# Mutations in a nanobody modelled against the protease Prp

A helical glutamate, flanked by isoleucines on one side and a histidine-bearing loop on the other, marked the site studied on the ribosomal processing cysteine protease Prp from Eubacteriales. The binder was a 117-residue nanobody. All structures and changes in binding described here came from computation, and none was measured.

Target sequence: MIRVKVYKSNEGKIQGFKCFGHAGYAYAGEDIVCAAVSMLVINTINSIEKFLPEEHFTVKTDEESGLIDFKFSNDPSEKAELLLNSMVLGLQTVEKNYESKYVKLEF

Starting nanobody sequence: QVQLQESGGGLVQPGGSLRLSCAASGFSVSKNPMRWYRQAPGEEREFVAFIGVLFGTLNYADSVKGRFTISRDNGKNTLYLQMNSLKPEDTAVYFCVAADDDAPISWGQGTQVTVSS

In silico complex, binder last:
């Protein structure tokens, strides 16, 4: 199971996320879900790096656990917030389509 | 504790080149996104260049594209900025910038670049 913790400020503004749990299991459907989640996460981080070079963030990874821990260092710009909210929308769609069996979002 | 030390600035004629260095300690240049900024007198700090961590993404301010190159040497834990075809408008104090965990954004002391005929 892939778990995604969404970090939010007291005002409800998205501040980052932590993705944990890695696919590569022989379970039916898990490889497709892992690919979808990975592409959403990777594309979002890539988009921030490529389009928003002034957004300061930290990212920690651990290949063994499948950890990606992304945090904005300051309050994110509206564009950075939109990119993360777009990623969350995509992840919620995957979670719903698979009845939370393979991906679970926590806020 | 993150410490960043810029060097390599100086006085150079228009069309000349300089290579800036940023030595880091308490922090891994290879595992974190890194940036160069600059600040001319009386101006706000301005983004110059970015090097990413996951995919090696490079990004430059429009004013320096094709003239400046950001790079790093992981063995020396050092960030570089190669500046070619320098112009008077490149005159500024240049800073390297890093973030680490939940710590505040860290800035170096800066190194002066002066482009003058």
């Amino acid at each position: 199971m892939i778990r995604v913790k969404v970090y939010k400020s007291n005002e409800g503004k998205i501040q980052g996320f932590k993705c944990f749990g890695h696919a590569g299991y022989a379970y039916a459907g898990e490889d497709i879900v892992c690919a979808a989640v990975s592409m959403l996460v990777i594309n979002t981080i890539n988009s921030i790096e490529k389009f928003l070079p002034e957004e300061h963030f930290t990212v920690k990874t651990d290949e063994e656990s499948g950890l990606i821990d992304f945090k904005f260092s300051n309050d994110p710009s509206e564009k950075a917030e939109l990119l993360l909210n777009s990623m969350v929308l995509g992840l919620q769609t995957v979670e719903k389509n698979y009845e939370s069996k393979y991906v679970k979002l926590e806020f | 504790q993150v410490q960043l030390q810029e060097s390599g600035g100086g006085l150079v004629q228009p069309g000349g080149s300089l290579r800036l260095s940023c030595a880091a300690s308490g922090f891994s240049v290879s595992k974190n996104p890194m940036r160069w900024y600059r600040q001319a007198p009386g101006e706000e700090r301005e983004f110059v260049a970015f090097i990413g961590v996951l995919f090696g993404t490079l990004n430059y301010a429009d004013s320096v594209k094709g003239r400046f190159t950001i790079s790093r040497d992981n063995g020396k834990n050092t960030l570089y900025l190669q500046m070619n075809s320098l112009k008077p408008e490149d005159t500024a104090v240049y800073f390297c910038v890093a973030a680490d965990d939940d710590a505040p954004i860290s800035w170096g002391q800066g190194t002066q670049v002066t482009v003058s005929s």

Residues were numbered sequentially along each chain, without an antibody numbering scheme. In the starting model, the nanobody's CDR2 lay against that glutamate, Glu49, and the target helix carrying it. CDR1 and framework residues met the target's Pro53 to Phe57, and CDR3 reached its His56, Lys60 and Ser73. Each variant was built on and compared with the incumbent, the best design up to that point.

## Val53Asn

Val53Asn, in CDR2, was predicted to stabilize the complex and became the incumbent. The valine had only grazed the target's Glu49 and Val59, whereas the asparagine formed a hydrogen bond to the Val59 backbone. An exposed strand offers polar main-chain groups, which an amide can probably use better than a hydrocarbon side chain.

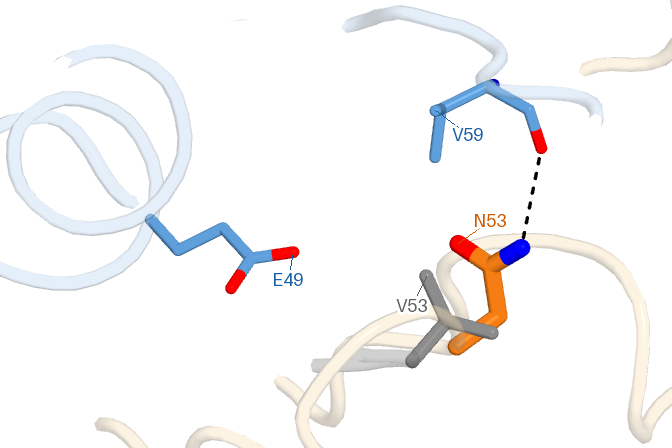
Val53Asn beside target Glu49 and Val59, with the old side chain in gray, the new one in orange and target residues in blue. Dashes in these pictures mark polar contacts in a single prediction; the description keeps to bonds found in a majority of the models.

## Asn32His/Pro33Asn

The CDR1 pair Asn32His/Pro33Asn came out far behind in the prediction. Asn32 had made slight contact with the target's Thr58, and Pro33 had rested against its Phe57. The variant could not be placed reliably on the target, and this comparison did not separate the two mutations.

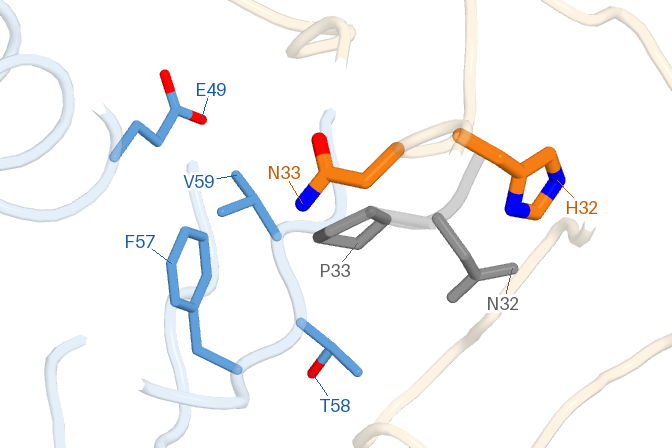
Asn32His/Pro33Asn with target Glu49, Phe57, Thr58 and Val59.

## Gly52Ser/Leu54Arg

Gly52Ser/Leu54Arg ranked much lower, with no dependable bound structure. In the incumbent's CDR2, Gly52 skimmed the target's Glu49, while Leu54 lay against Ile45, Val59 and Thr61. Crowding at the glycine or a charge on that largely nonpolar patch could have been responsible.

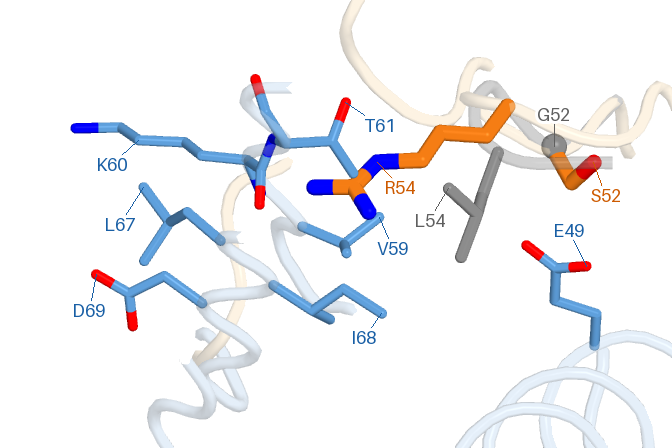
Gly52Ser/Leu54Arg laid onto the incumbent's pose, near target Glu49, Val59, Lys60 and Thr61.

## Thr57Val

Thr57Val was expected to reduce affinity sharply. This CDR2 threonine had hydrogen-bonded to the target's Glu49 and nestled against Glu49 and Lys50, but the valine variant gave no trustworthy pose. Valine has nearly the same shape, with a methyl in place of the hydroxyl, so the missing bond to the glutamate was the likely cause.

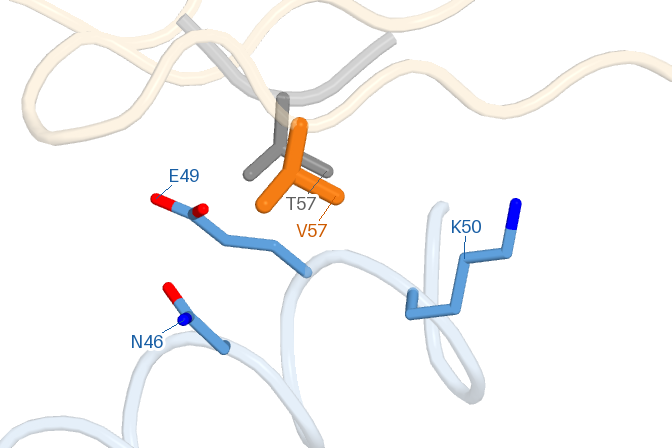
Thr57Val with target Asn46, Glu49 and Lys50.

## Asn53Val/Phe55Asp

Asn53Val/Phe55Asp was predicted to destabilize the complex severely, and its placement was uncertain. It removed the side chain bonded to the target's Val59 backbone and the CDR2 ring that covered Ile42, Ile45 and Asn46. A carboxylate is a poor partner for isoleucines, although the pairing left each mutation's share unknown.

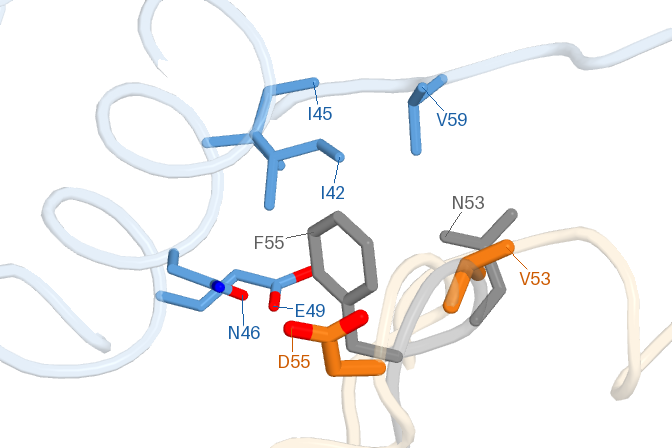
Asn53Val/Phe55Asp laid onto the incumbent's pose, near target Ile42, Ile45, Asn46 and Val59.

## Pro33Asn

On its own, Pro33Asn ranked far below the incumbent, and no convincing complex emerged. Proline had offered a nonpolar ring to the target's Phe57 while restricting the CDR1 backbone. A flexible, polar asparagine may have failed in either role.

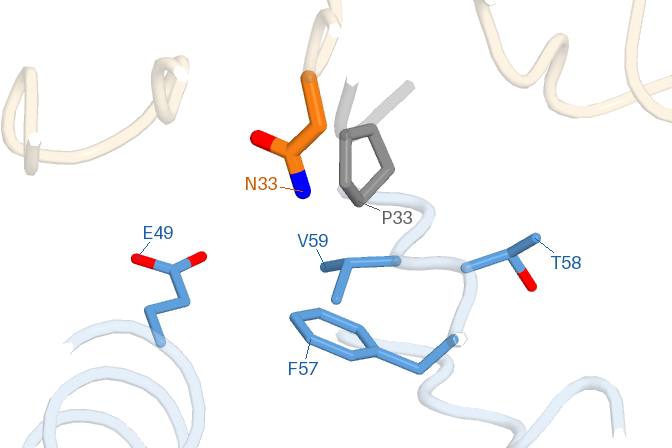
Pro33Asn with target Glu49, Phe57, Thr58 and Val59.

## Asn32His

Asn32His alone was predicted to bind much more weakly, again without a reliable pose. The asparagine's marginal contact with the target's Thr58 did not explain so large an effect, though the bulkier ring may have disturbed CDR1. Either mutation of the earlier CDR1 pair was therefore sufficient for a large predicted loss.

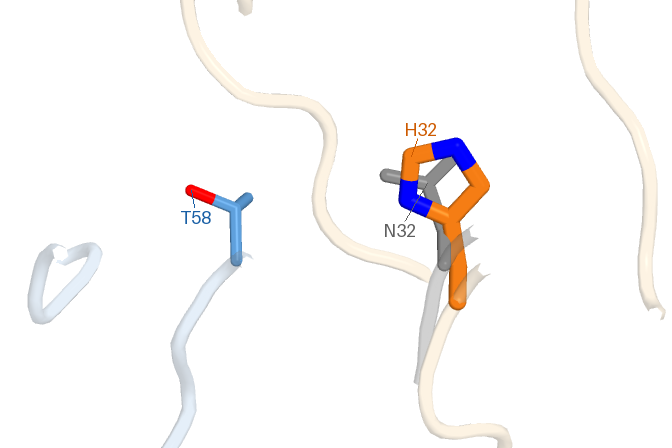
Asn32His beside target Thr58.

## Phe55Asn

With Phe55Asn, the nanobody fell far behind in the prediction. The asparagine hydrogen-bonded to the target's Asn46 but gave up the ring's packing against Ile42, Ile45 and Asn46. Elsewhere, the nanobody's Asp102 lost its salt bridge to target Lys71. An exposed hydrogen bond was apparently poor compensation for uncovering the nonpolar face of the helix.

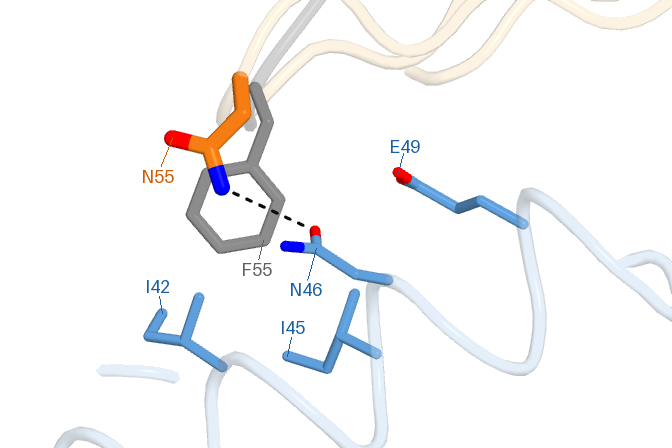
Phe55Asn with target Ile42, Ile45, Asn46 and Glu49.

## Phe50Tyr/Gly52Ser

Phe50Tyr/Gly52Ser was expected to reduce affinity greatly. Phe50 had leaned on the target's Glu49, with Gly52 just touching the same residue, and the variant found no well-defined position. Both mutations added a hydroxyl where space may have been tight, but their effects could not be told apart here.

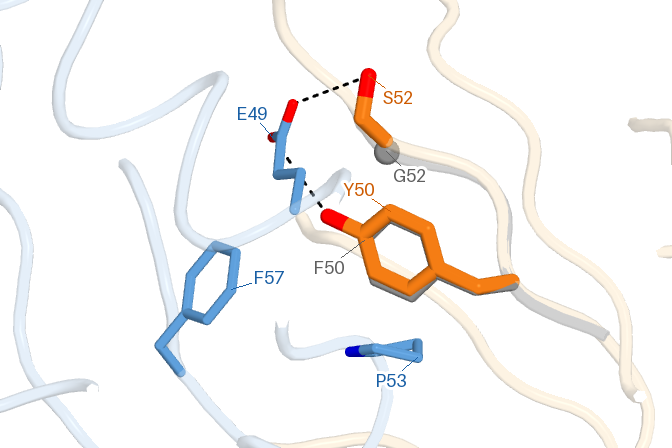
Phe50Tyr/Gly52Ser with target Glu49, Pro53 and Phe57.

## Leu58Asp/Asn59Ile

Leu58Asp/Asn59Ile, at the end of CDR2, ranked much lower and yielded no credible pose. Leu58 had only brushed the target's Lys50, whereas Asn59 had hydrogen-bonded to the backbone of Glu49 and Lys50 and sat against Pro53. An isoleucine side chain cannot bond to the main-chain groups at a helix end. That was a plausible cause, although the new aspartate may also have contributed.

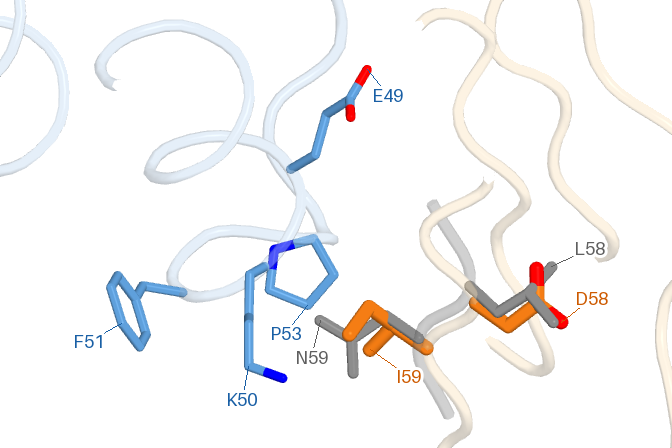
Leu58Asp/Asn59Ile with target Glu49, Lys50, Phe51 and Pro53.

## Asp101Tyr

Asp101Tyr left predicted binding essentially unchanged, and the incumbent was retained. The CDR3 aspartate had formed salt bridges with the target's Lys60 and Lys71. The tyrosine instead lay against both lysines and Asp69, and hydrogen-bonded to Asp69. Aromatic packing and a new polar contact appeared to offset the lost charge pairing.

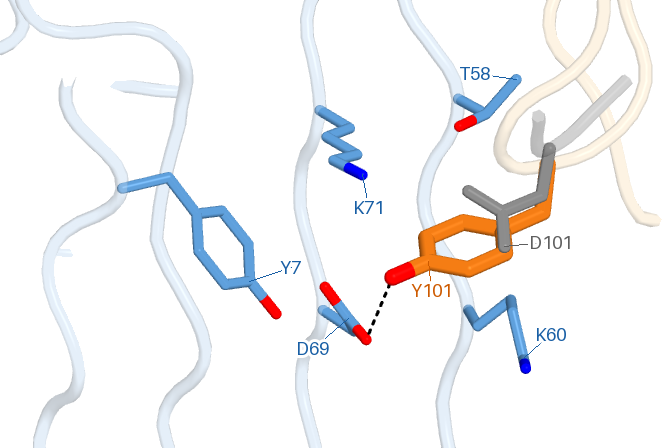
Asp101Tyr with target Lys60, Asp69 and Lys71.

## Ala99Val

Ala99Val, also in CDR3, was predicted to destabilize the complex markedly. The alanine had lightly touched the target's Phe57, Thr58 and Ser73, while the valine pressed against His56. The nanobody's Arg35 lost its hydrogen bond to that histidine, and its Ile105 lost contact with Ser73. New bonds from nanobody Tyr37 to His56 and from nanobody Asp100 to target Lys60 did not compensate. The branched side chain seemed to rearrange a region that already fitted well.

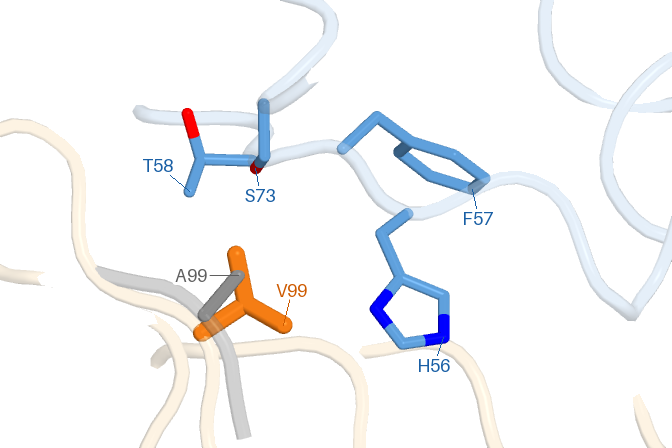
Ala99Val with target His56, Phe57, Thr58 and Ser73.

## Gly52Ser

Tested singly, Gly52Ser came out far behind in the prediction. The serine gained a hydrogen bond to the target's Glu49, which glycine had scarcely reached, but the nanobody's Leu54 came away from target Ile45. Even a small side chain may thus have displaced CDR2. This mutation could account for the losses in both earlier pairs containing it, leaving the effects of Leu54Arg and Phe50Tyr unresolved.

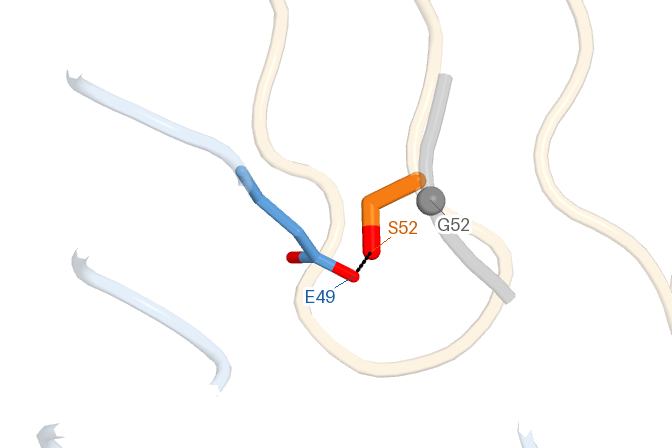
Gly52Ser beside target Glu49.

## Phe55Ser

Phe55Ser was predicted to bind more weakly. Like asparagine at this position, serine hydrogen-bonded to the target's Asn46 and left Ile42 and Ile45 without the ring. The links from nanobody Arg35 to target His56 (a hydrogen bond) and from nanobody Asp102 to target Lys71 also broke. The result again suggested a need for nonpolar cover, but the contacts did not explain why serine cost less than asparagine.

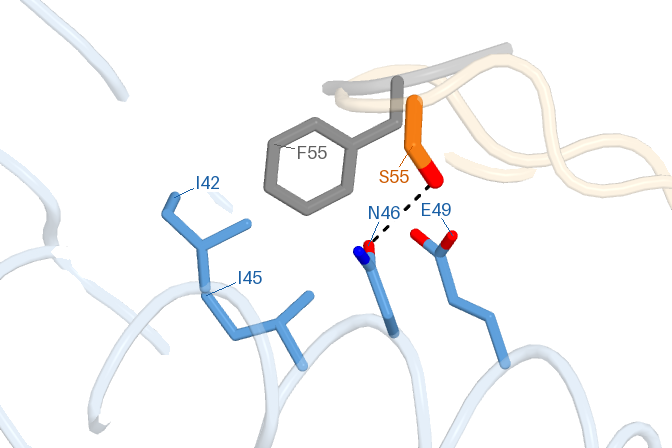
Phe55Ser with target Ile42, Ile45, Asn46 and Glu49.

## Asn53Val/Phe55Asn

Asn53Val/Phe55Asn ranked lower than the incumbent. Val53 traded the hydrogen bond to the target's Val59 for packing against it, and its own backbone bonded to Glu49. Asn55 again bonded to target Asn46 in place of the aromatic contacts, and the salt bridge from nanobody Asp102 to target Lys71 was lost. The penalty was milder than for Phe55Asn alone, so the advantage of Asn53 may have depended on the rest of the loop.

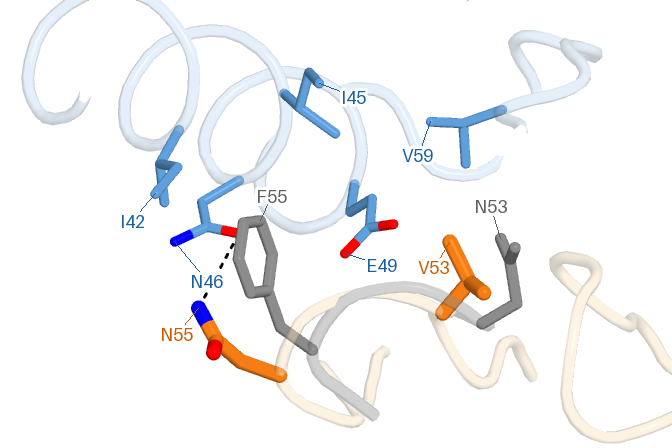
Asn53Val/Phe55Asn with target Ile42, Ile45, Asn46, Glu49 and Val59.

## Ser28Thr/Asp100Leu

Ser28Thr/Asp100Leu was expected to enhance affinity greatly and became the new incumbent, retaining Asn53. Neither serine nor threonine at CDR1 position 28 contacted the target consistently, and CDR3 position 100 only grazed target Thr58 before and after. Elsewhere, the backbone of nanobody Leu58 gained a hydrogen bond to target Lys50. These contacts did not readily explain the size of the gain. Altered loop conformation or removal of a negative charge near an acidic target surface may have helped, but neither mutation was tested alone.

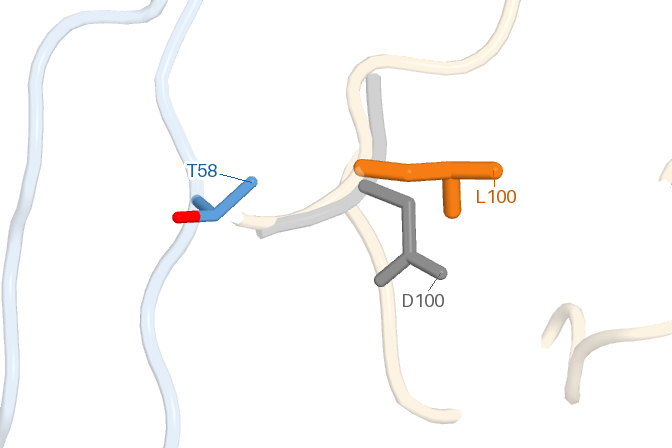
Asp100Leu beside target Thr58.

## Phe50Leu/Val97Leu

Against the new incumbent, Phe50Leu/Val97Leu was predicted to bind far more weakly, and its bound position could not be established. Phe50 had been seated against the target's Glu49 and Phe57, while Val97 in CDR3 had made glancing contact with His56. Loss of the flat aromatic surface or crowding near the histidine were both possible explanations.

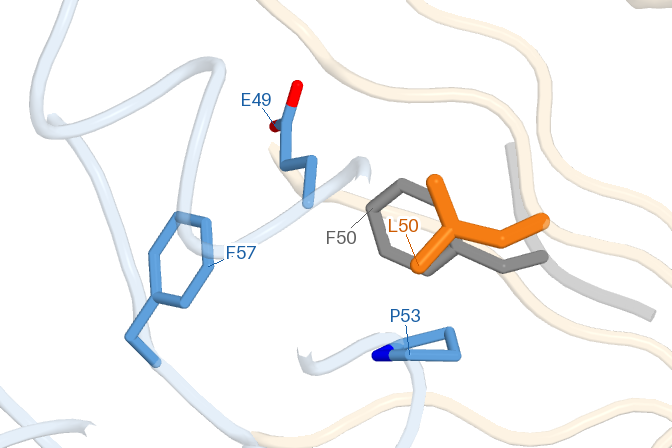
Phe50Leu with target Glu49, Pro53 and Phe57.

## The resulting design

The best design carried Ser28Thr/Val53Asn/Asp100Leu. It ranked far higher than the starting nanobody, and its interface was predicted with confidence.

Final nanobody sequence: QVQLQESGGGLVQPGGSLRLSCAASGFTVSKNPMRWYRQAPGEEREFVAFIGNLFGTLNYADSVKGRFTISRDNGKNTLYLQMNSLKPEDTAVYFCVAALDDAPISWGQGTQVTVSS

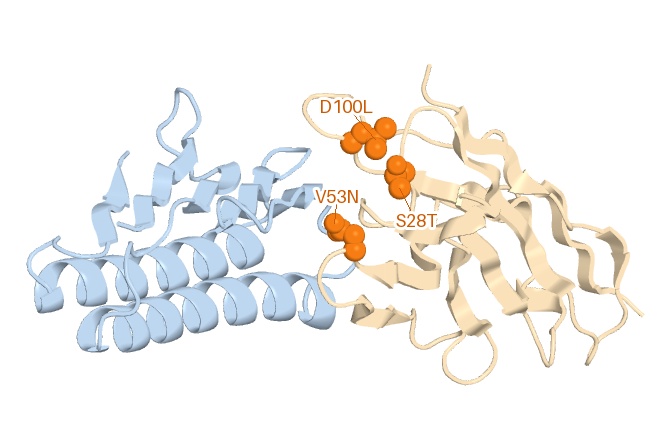
The whole final complex, with the target in pale blue, the nanobody in pale orange and side chains that differ from the start as orange spheres.

## What the predictions favored at this site

Along the target helix, the predictions favored nonpolar cover for Ile42 and Ile45, supplied by the nanobody's Phe55 and Leu54, with the clearest evidence for a large ring at position 55. Around target Glu49, they favored a hydroxyl at nanobody position 57 and glycine at position 52. Nanobody amides met exposed target backbone, Asn53 at Val59 and Asn59 at Glu49 and Lys50, while Pro33 and Phe50 provided rings against target Phe57. Mutations at positions 50, 54 and 59 were made only in pairs, so support for those residues was less direct.

At the target loop from Pro53 to His56, the best model relied on hydrogen bonds from the nanobody's Arg35 and Tyr37 and packing by Phe47 and Ile105, none of which was mutated. A small side chain was preferred nearby at position 99. The nanobody's Asp101 and Asp102 served the target's Lys60 and Lys71, although tyrosine did about as well at position 101. Thr28 and Leu100 were favored as a pair, despite little direct contact.

The predictions argued against small polar residues at nanobody position 55, asparagine in place of Pro33, removal of the Thr57 hydroxyl, and added bulk at positions 32, 52 and 99. Above all, they disfavored a new hydrogen bond gained at the expense of existing nonpolar packing on the helix.